# Side-chain swaps in a minibinder for a Sphingomonas surface adhesin

The target was a surface-adhesin E family protein from Sphingomonas.

Target sequence: MLSYFAAIALSLTNAAAADSDWYYVDADSKGSNITFIDKGSIRTNAGGFTEAAMFSVLAQDEEGVSAYRFIVEFDCPANRSHLMTGEMFDSALKSDGPSDMGVEWEGTDPGTQGETILKFVCSKGASAPDSKSLGAAFPLAKGRAILAERAAKKGS

Starting binder: MDIKEIRKIVQMILFFKYGYPNTFAIDEAVKLYKEDDEGSEKALDKLVKRDAKEIAKNKKDPEKAEKKFMEDVFKALNKALKKAKKKAK

In silico complex, binder last:
């Protein structure tokens, strides 16, 4: 292997240490969950698919779960995705680690959260120009605050 | 065969596909799937169909959406069981 190739491998390793950069993408219409994308995680992998990390926050804990982190592959030209790994977090952001999910590729239905997420990932955030960075920390508290605010507005 | 691990995998798959956070129904579905006797199969179908109707009620084609959800639940159960068997060995 040429020395240029070895230098490229070292550079890629260093570049993979970029900080997380969470952005709000969508919340379900019933106010039960809200989804964020780590814009810093968006990358094209060796298979030519776009990978991204997503963080979905539940309005209320379910069986001790407050949030999910998913690693998802997107086939942007074909408007389909599949779940690669899933991880559950409690309210203290503790986790037993990720699980390999191996879910089949699925198409994206128009008007769903899945479509909104895919458009955000495949445009590297351009689909939601008004969404702002929430920083590197998992947005559990911020997500719950948004869901609570929306629930209060519906009740008024 | 760890029921908690099976439920966890099913819960994540169905949440990812449907935003389906009803862990009560998932727990019962996993138990009925593992028992695999005549009464349990009927109870499982009834349980899954009730959730499928709720998921499908606002879709353009509710019958198609109901069938798709039921298929996805059984696929998720089967995948989770296979994964739990491999881990146990």
């Amino acid at each position: 292997m040429l020395s240029y190739f070895a230098a490229i491998a070292l550079s890629l390793t260093n570049a993979a240490a970029a900080d997380s950069d969470w952005y709000y993408v969508d919340a379900d219409s019933k106010g039960s969950n809200i989804t964020f994308i780590d814009k810093g995680s968006i990358r094209t992998n060796a298979g030519g698919f776009t990978e991204a990390a997503m963080f979905s926050v539940l309005a209320q804990d379910e069986e001790g779960v407050s949030a999910y982190r998913f690693i998802v592959e997107f086939d942007c030209p074909a408007n389909r995705s599949h779940l690669m790994t899933g991880e559950m977090f409690d309210s203290a952001l503790k986790s037993d680690g990720p699980s390999d999910m191996g879910v089949e590729w699925e198409g994206t239905d128009p008007g769903t959260q899945g479509e909104t997420i895919l458009k955000f990932v495949c445009s590297k955030g351009a689909s939601a120009p008004d969404s702002k960075s929430l920083g590197a920390a998992f947005p559990l508290a911020k997500g719950r605050a948004i869901l609570a605010e929306r629930a209060a507005k519906k009740g008024s | 065969m760890d029921i908690k691990e099976i439920r966890k995998i099913v819960q994540m798959i169905l949440f990812f596909k449907y935003g389906y956070p009803n862990t009560f129904a998932i727990d019962e579905a996993v138990k009925l799937y593992k028992e695999d006797d005549e009464g349990s199969e009927k109870a499982l179908d009834k349980l899954v169909k009730r959730d499928a109707k709720e998921i499908a009620k606002n879709k353009k084609d509710p019958e198609k959406a109901e069938k798709k959800f039921m298929e996805d639940v059984f696929k998720a159960l089967n995948k989770a069981l296979k994964k739990a068997k491999k881990k146990a060995k």

All structures and binding effects here were predicted from modelled interfaces, not measured.

## The binder's first helix

The first candidate put leucine in place of the binder's Met12, and predicted affinity was essentially unchanged. Leucine lay against the same target residues, including Tyr68, Phe70, Met88 and Met101, so either hydrophobic side chain seemed to serve. Methionine stayed.

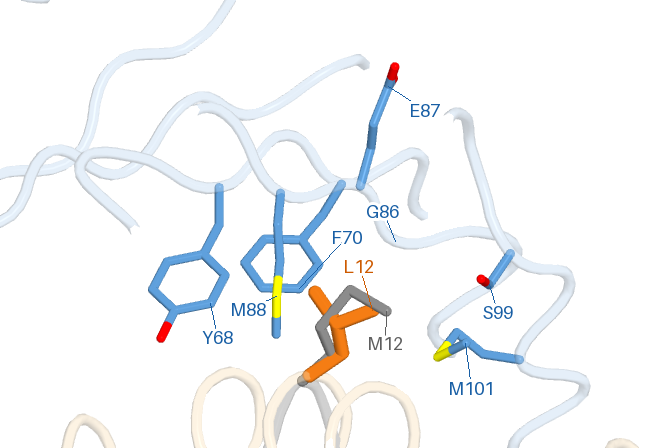
Leucine (orange) in place of Met12 (gray), with the target's residues in blue, including Tyr68, Phe70 and Met101. In every panel, a dashed line is a polar contact in that particular model; only those that persist from model to model count as bonds in the text.

Next came arginine in place of the binder's Gln11, serine in place of Met12 and glutamine in place of Lys83. Predicted binding was stronger, and all three were carried forward. Gln11 had hydrogen-bonded to the target's Tyr68, whereas the longer arginine reached the backbone of its Glu62. Ser12 kept only the target's Tyr68 and Met101 as neighbours, and Gln83 gave up a salt bridge to its Asp100. The binder's Glu5 and Lys8 gained hydrogen bonds to the target's Gly97–Ser99 stretch. These may have outweighed the losses, but no single swap could be credited.

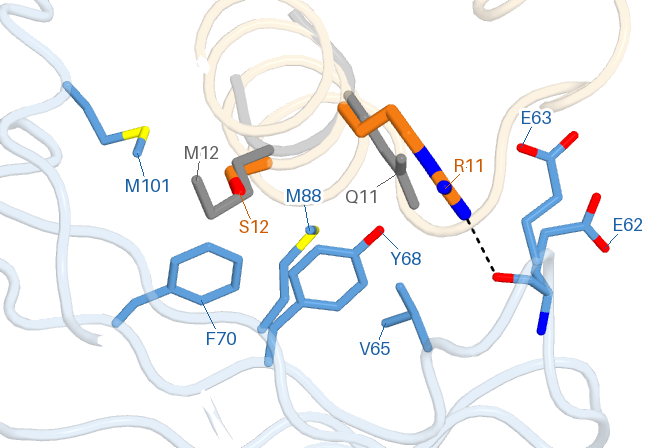
Serine in place of Met12 and arginine in place of Gln11, near the target's Glu62, Val65, Tyr68 and Met101.

With phenylalanine in place of the binder's Arg11, proline in place of Ile13 and leucine in place of Lys87, predicted affinity was far lower. No reliable bound structure emerged. Ile13 had rested on the target's Met101 and Val103, and proline, which cannot donate a backbone hydrogen bond, may have disrupted the helix there.

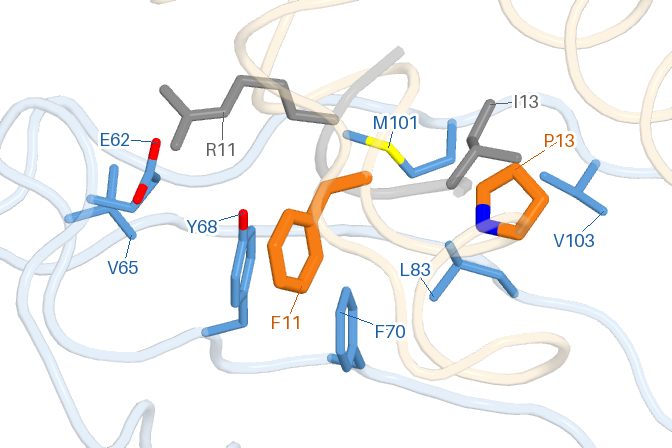
Phenylalanine in place of Arg11 and proline in place of Ile13, overlaid on the earlier pose beside the target's Glu62, Met101 and Val103.

Valine in place of the binder's Ile9, asparagine in place of Ser12 and valine in place of Ile55 gave weaker predicted binding. Val9 kept the target's Met101 but lost Ser99, while position 55 stayed clear of the target. Asn12 added contacts, including the target's Phe70 and a hydrogen bond to its Glu87 backbone. Burying a polar amide may have cost more than that bond repaid.

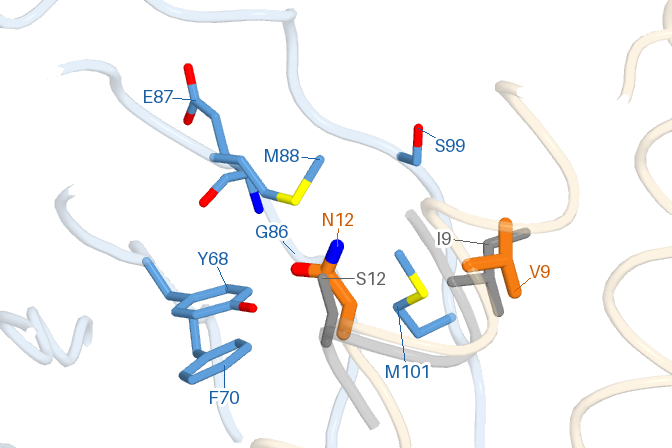
Asparagine in place of Ser12 and valine in place of Ile9, with the target's Phe70, Glu87 and Met101.

Leucine in place of the binder's Phe16, on its own, made predicted binding much weaker. The ring had sat against the target's Met54, Phe70, Val72 and Leu83. Leucine lost Phe70 and the binder shifted, suggesting that this hydrophobic pocket needed a larger, flatter occupant.

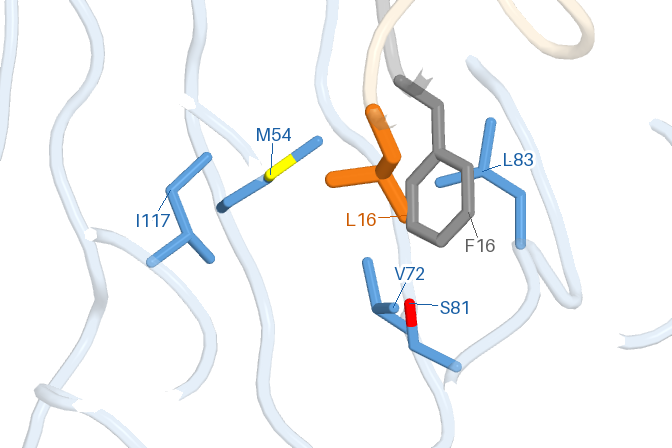
Leucine in place of Phe16 near the target's Met54, Val72 and Leu83, with the old binder overlaid on the new pose.

## The fourth helix and the target's Asp100 loop

Glutamate in place of the binder's Gln83 left predicted affinity about level. Glutamine had only grazed the target's Asp100, and glutamate brought a like charge against it. A new salt bridge from the binder's Lys79 to Asp100 may have offset the repulsion. The running best kept glutamine.

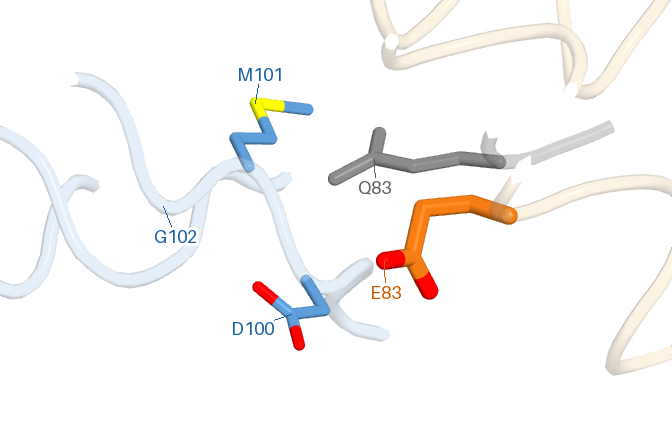
Glutamate in place of Gln83, beside the target's Asp100, Met101 and Gly102.

Serine in place of the binder's Lys79 produced higher predicted affinity and joined the running best. Like lysine, it hydrogen-bonded to the backbone of the target's Gly102. The binder's Gln83 now settled against the target's Asp100 and Met101, and Arg11 against its Met88, although Lys68 lost a salt bridge to the target's Glu106. The shorter side chain perhaps let the helix fit the loop more closely.

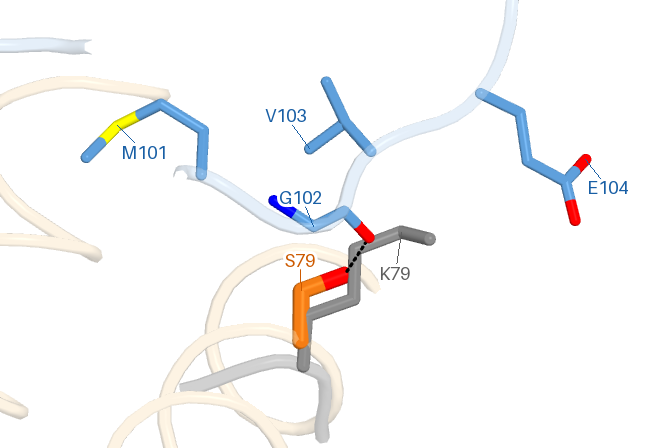
Serine in place of Lys79, alongside the target's Met101, Gly102 and Val103.

## The target's strands and the Glu62–Glu63 loop

Predicted binding was far weaker with aspartate in place of the binder's Phe16. Of the four target residues lining the pocket, only Leu83 stayed in contact, and the binder moved. A short, charged side chain probably both left the pocket underfilled and lost favourable contact with water.

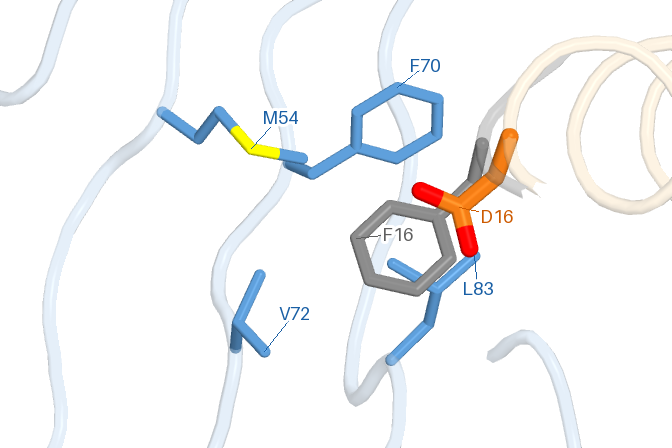
Aspartate in place of Phe16, among the target's Met54, Phe70, Val72 and Leu83.

Another candidate combined valine in place of the binder's Ile9, alanine in place of Pro21 and lysine in place of Phe24. Predicted affinity was higher, making this the running best. Val9 again held the target's Met101, and Ala21 only brushed the Glu62 that proline had leaned on. Phe24 had made no lasting contact, but lysine reached the target's Glu63, plausibly suiting that acidic loop. Having appeared in both a weaker and a stronger candidate, Val9 was unlikely to be decisive alone.

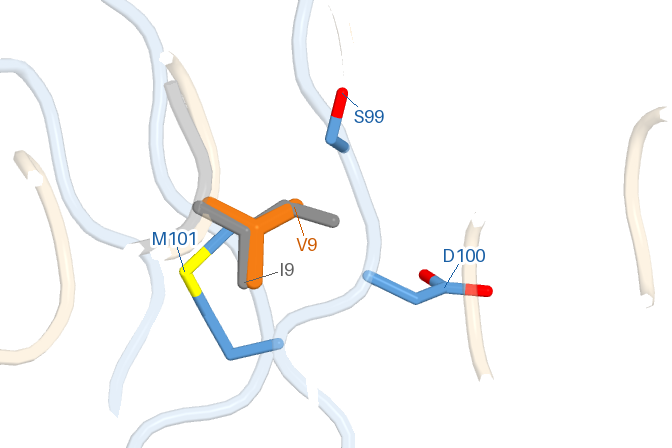
Valine in place of Ile9, near the target's Ser99, Asp100 and Met101.

Glutamate in place of the binder's Lys31 made little difference to predicted binding and was not kept. Neither side chain on this part of the second helix engaged the target steadily, which probably explained why reversing the charge mattered so little.

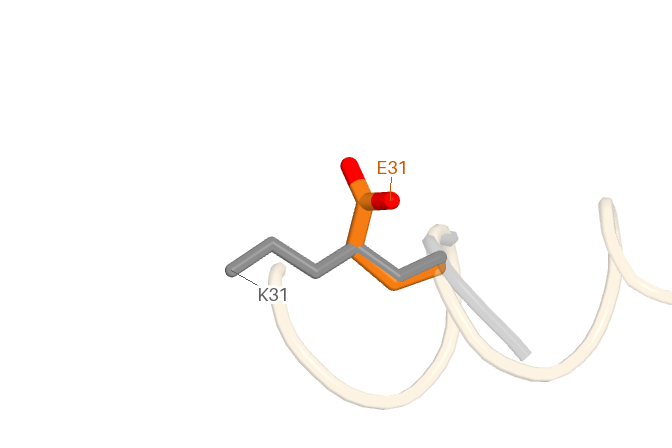
Glutamate in place of Lys31, with no target residue near enough to show.

Tryptophan in place of the binder's Arg11, leucine in place of Thr23 and threonine in place of Gln83 lowered predicted affinity sharply. Trp11 traded the target's Tyr68 for Glu63 and Val65, while Leu23 added Val65 to threonine's contacts with Glu62 and Glu63. Thr83 lost nearly all of glutamine's hold on the target's Asp100–Gly102 stretch. That loss, or crowding an acidic loop with hydrophobic groups, could have been responsible.

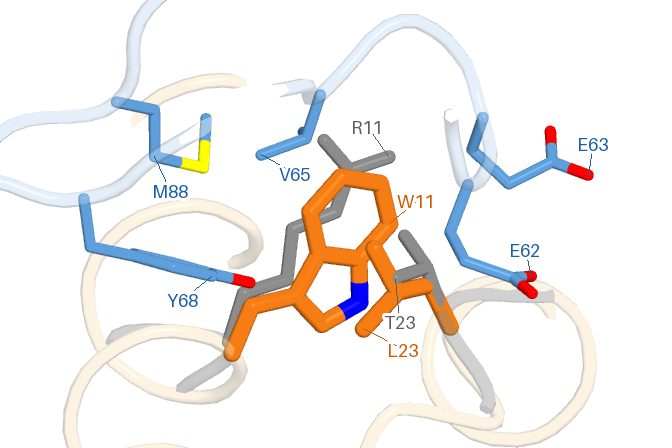
Tryptophan in place of Arg11 and leucine in place of Thr23, by the target's Glu62, Glu63, Val65 and Tyr68.

## The first helix across the target's strands

A candidate with phenylalanine in place of the binder's Arg11, glutamine in place of Ser12 and histidine in place of Lys17 had much weaker predicted binding. Its placement was too uncertain to read contacts from. Lys17 had formed a salt bridge with the target's Glu106, which a mostly neutral histidine would struggle to maintain, but any of the swaps could have contributed.

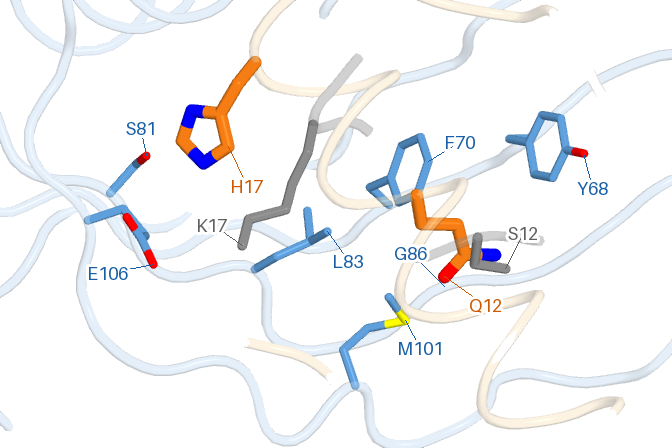
Glutamine in place of Ser12 and histidine in place of Lys17, with the target's Tyr68, Met101 and Glu106.

Predicted affinity was lower with leucine in place of the binder's Val9, tyrosine in place of Phe15 and valine in place of Glu54. Leu9 still touched the target's Met101. Tyr15 kept the ring's contacts with the target's Asn33, Ser56, Leu58, Tyr68 and Phe70, and added a hydrogen bond to Ser56. Val54 gave up a salt bridge to the target's Lys30, and the binder's Ile13 and Ser79 lost contacts with its Met101, possibly outweighing the new bond.

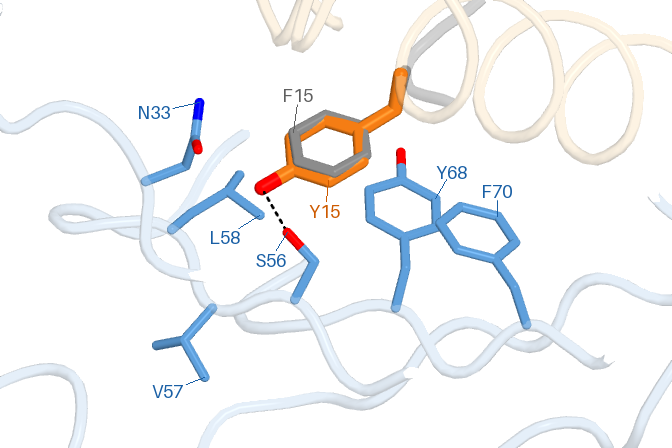
Tyrosine in place of Phe15, among the target's Asn33, Ser56, Leu58, Tyr68 and Phe70.

Isoleucine in place of the binder's Phe16 resulted in far lower predicted affinity. It retained the target's Met54, Phe70 and Leu83 but missed Val72. Hydrophobicity alone was apparently not enough without the ring's reach and shape.

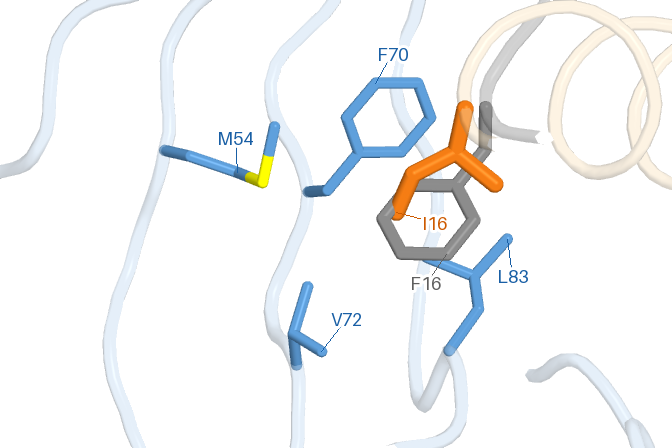
Isoleucine in place of Phe16, with the target's Met54, Phe70, Val72 and Leu83.

Methionine in place of the binder's Phe16, glutamate in place of Gln83 and serine in place of Lys87 weakened predicted binding greatly. Met16 missed the target's Leu83, Glu83 lost its Asp100, and Ser87 dropped a faint contact with its Pro98 and Ser99. Since glutamate at 83 had earlier been tolerated, losing the ring was the likeliest cause.

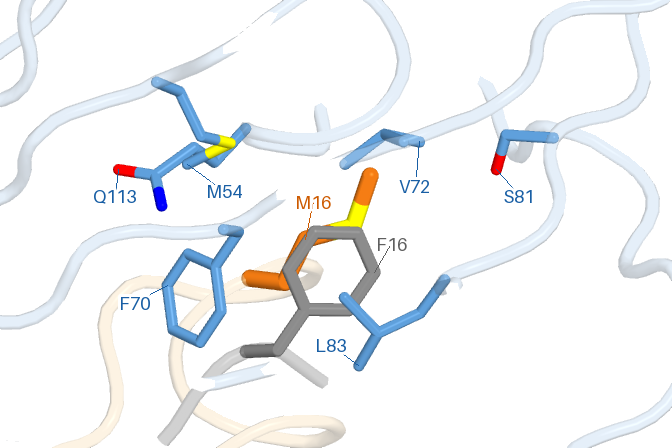
Methionine in place of Phe16, near the target's Met54, Phe70, Val72 and Leu83.

## What the predictions favor

The best design carried Val9, Arg11, Ser12, Ala21, Lys24, Ser79 and Gln83. Its interface was confidently modelled, and its predicted affinity was far higher than the starting binder's.

Best design: MDIKEIRKVVRSILFFKYGYANTKAIDEAVKLYKEDDEGSEKALDKLVKRDAKEIAKNKKDPEKAEKKFMEDVFKALNSALKQAKKKAK

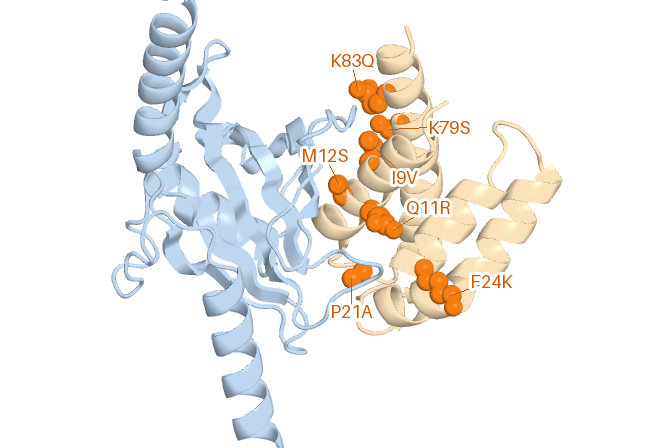
The final complex, with the target pale blue, the binder pale orange and side chains that differ from the start as orange spheres.

Above all, the predictions favor phenylalanine at binder position 16, spanning the target's Met54, Phe70, Val72 and Leu83. Every replacement tried missed part of that pocket. Beside it, the binder's Phe15 covers the target's Leu58 and Tyr68, and the hydrophobic Val9 and Ile13 rest on its Met101.

Around this core, the predictions favor short serine at binder position 79, bonding to the backbone at the target's Gly102. On evidence from combined swaps, they also favor arginine at 11, serine at 12 and glutamine at 83. They retain complementary charges, with the binder's Lys17 facing the target's Glu106, Lys24 facing Glu63 and Glu54 facing Lys30.

The clearest thing to avoid is an aliphatic or charged residue at binder position 16. Aromatics at 11, amides at 12 and proline at 13 also appeared only in candidates with weaker predicted binding, though none was tested alone.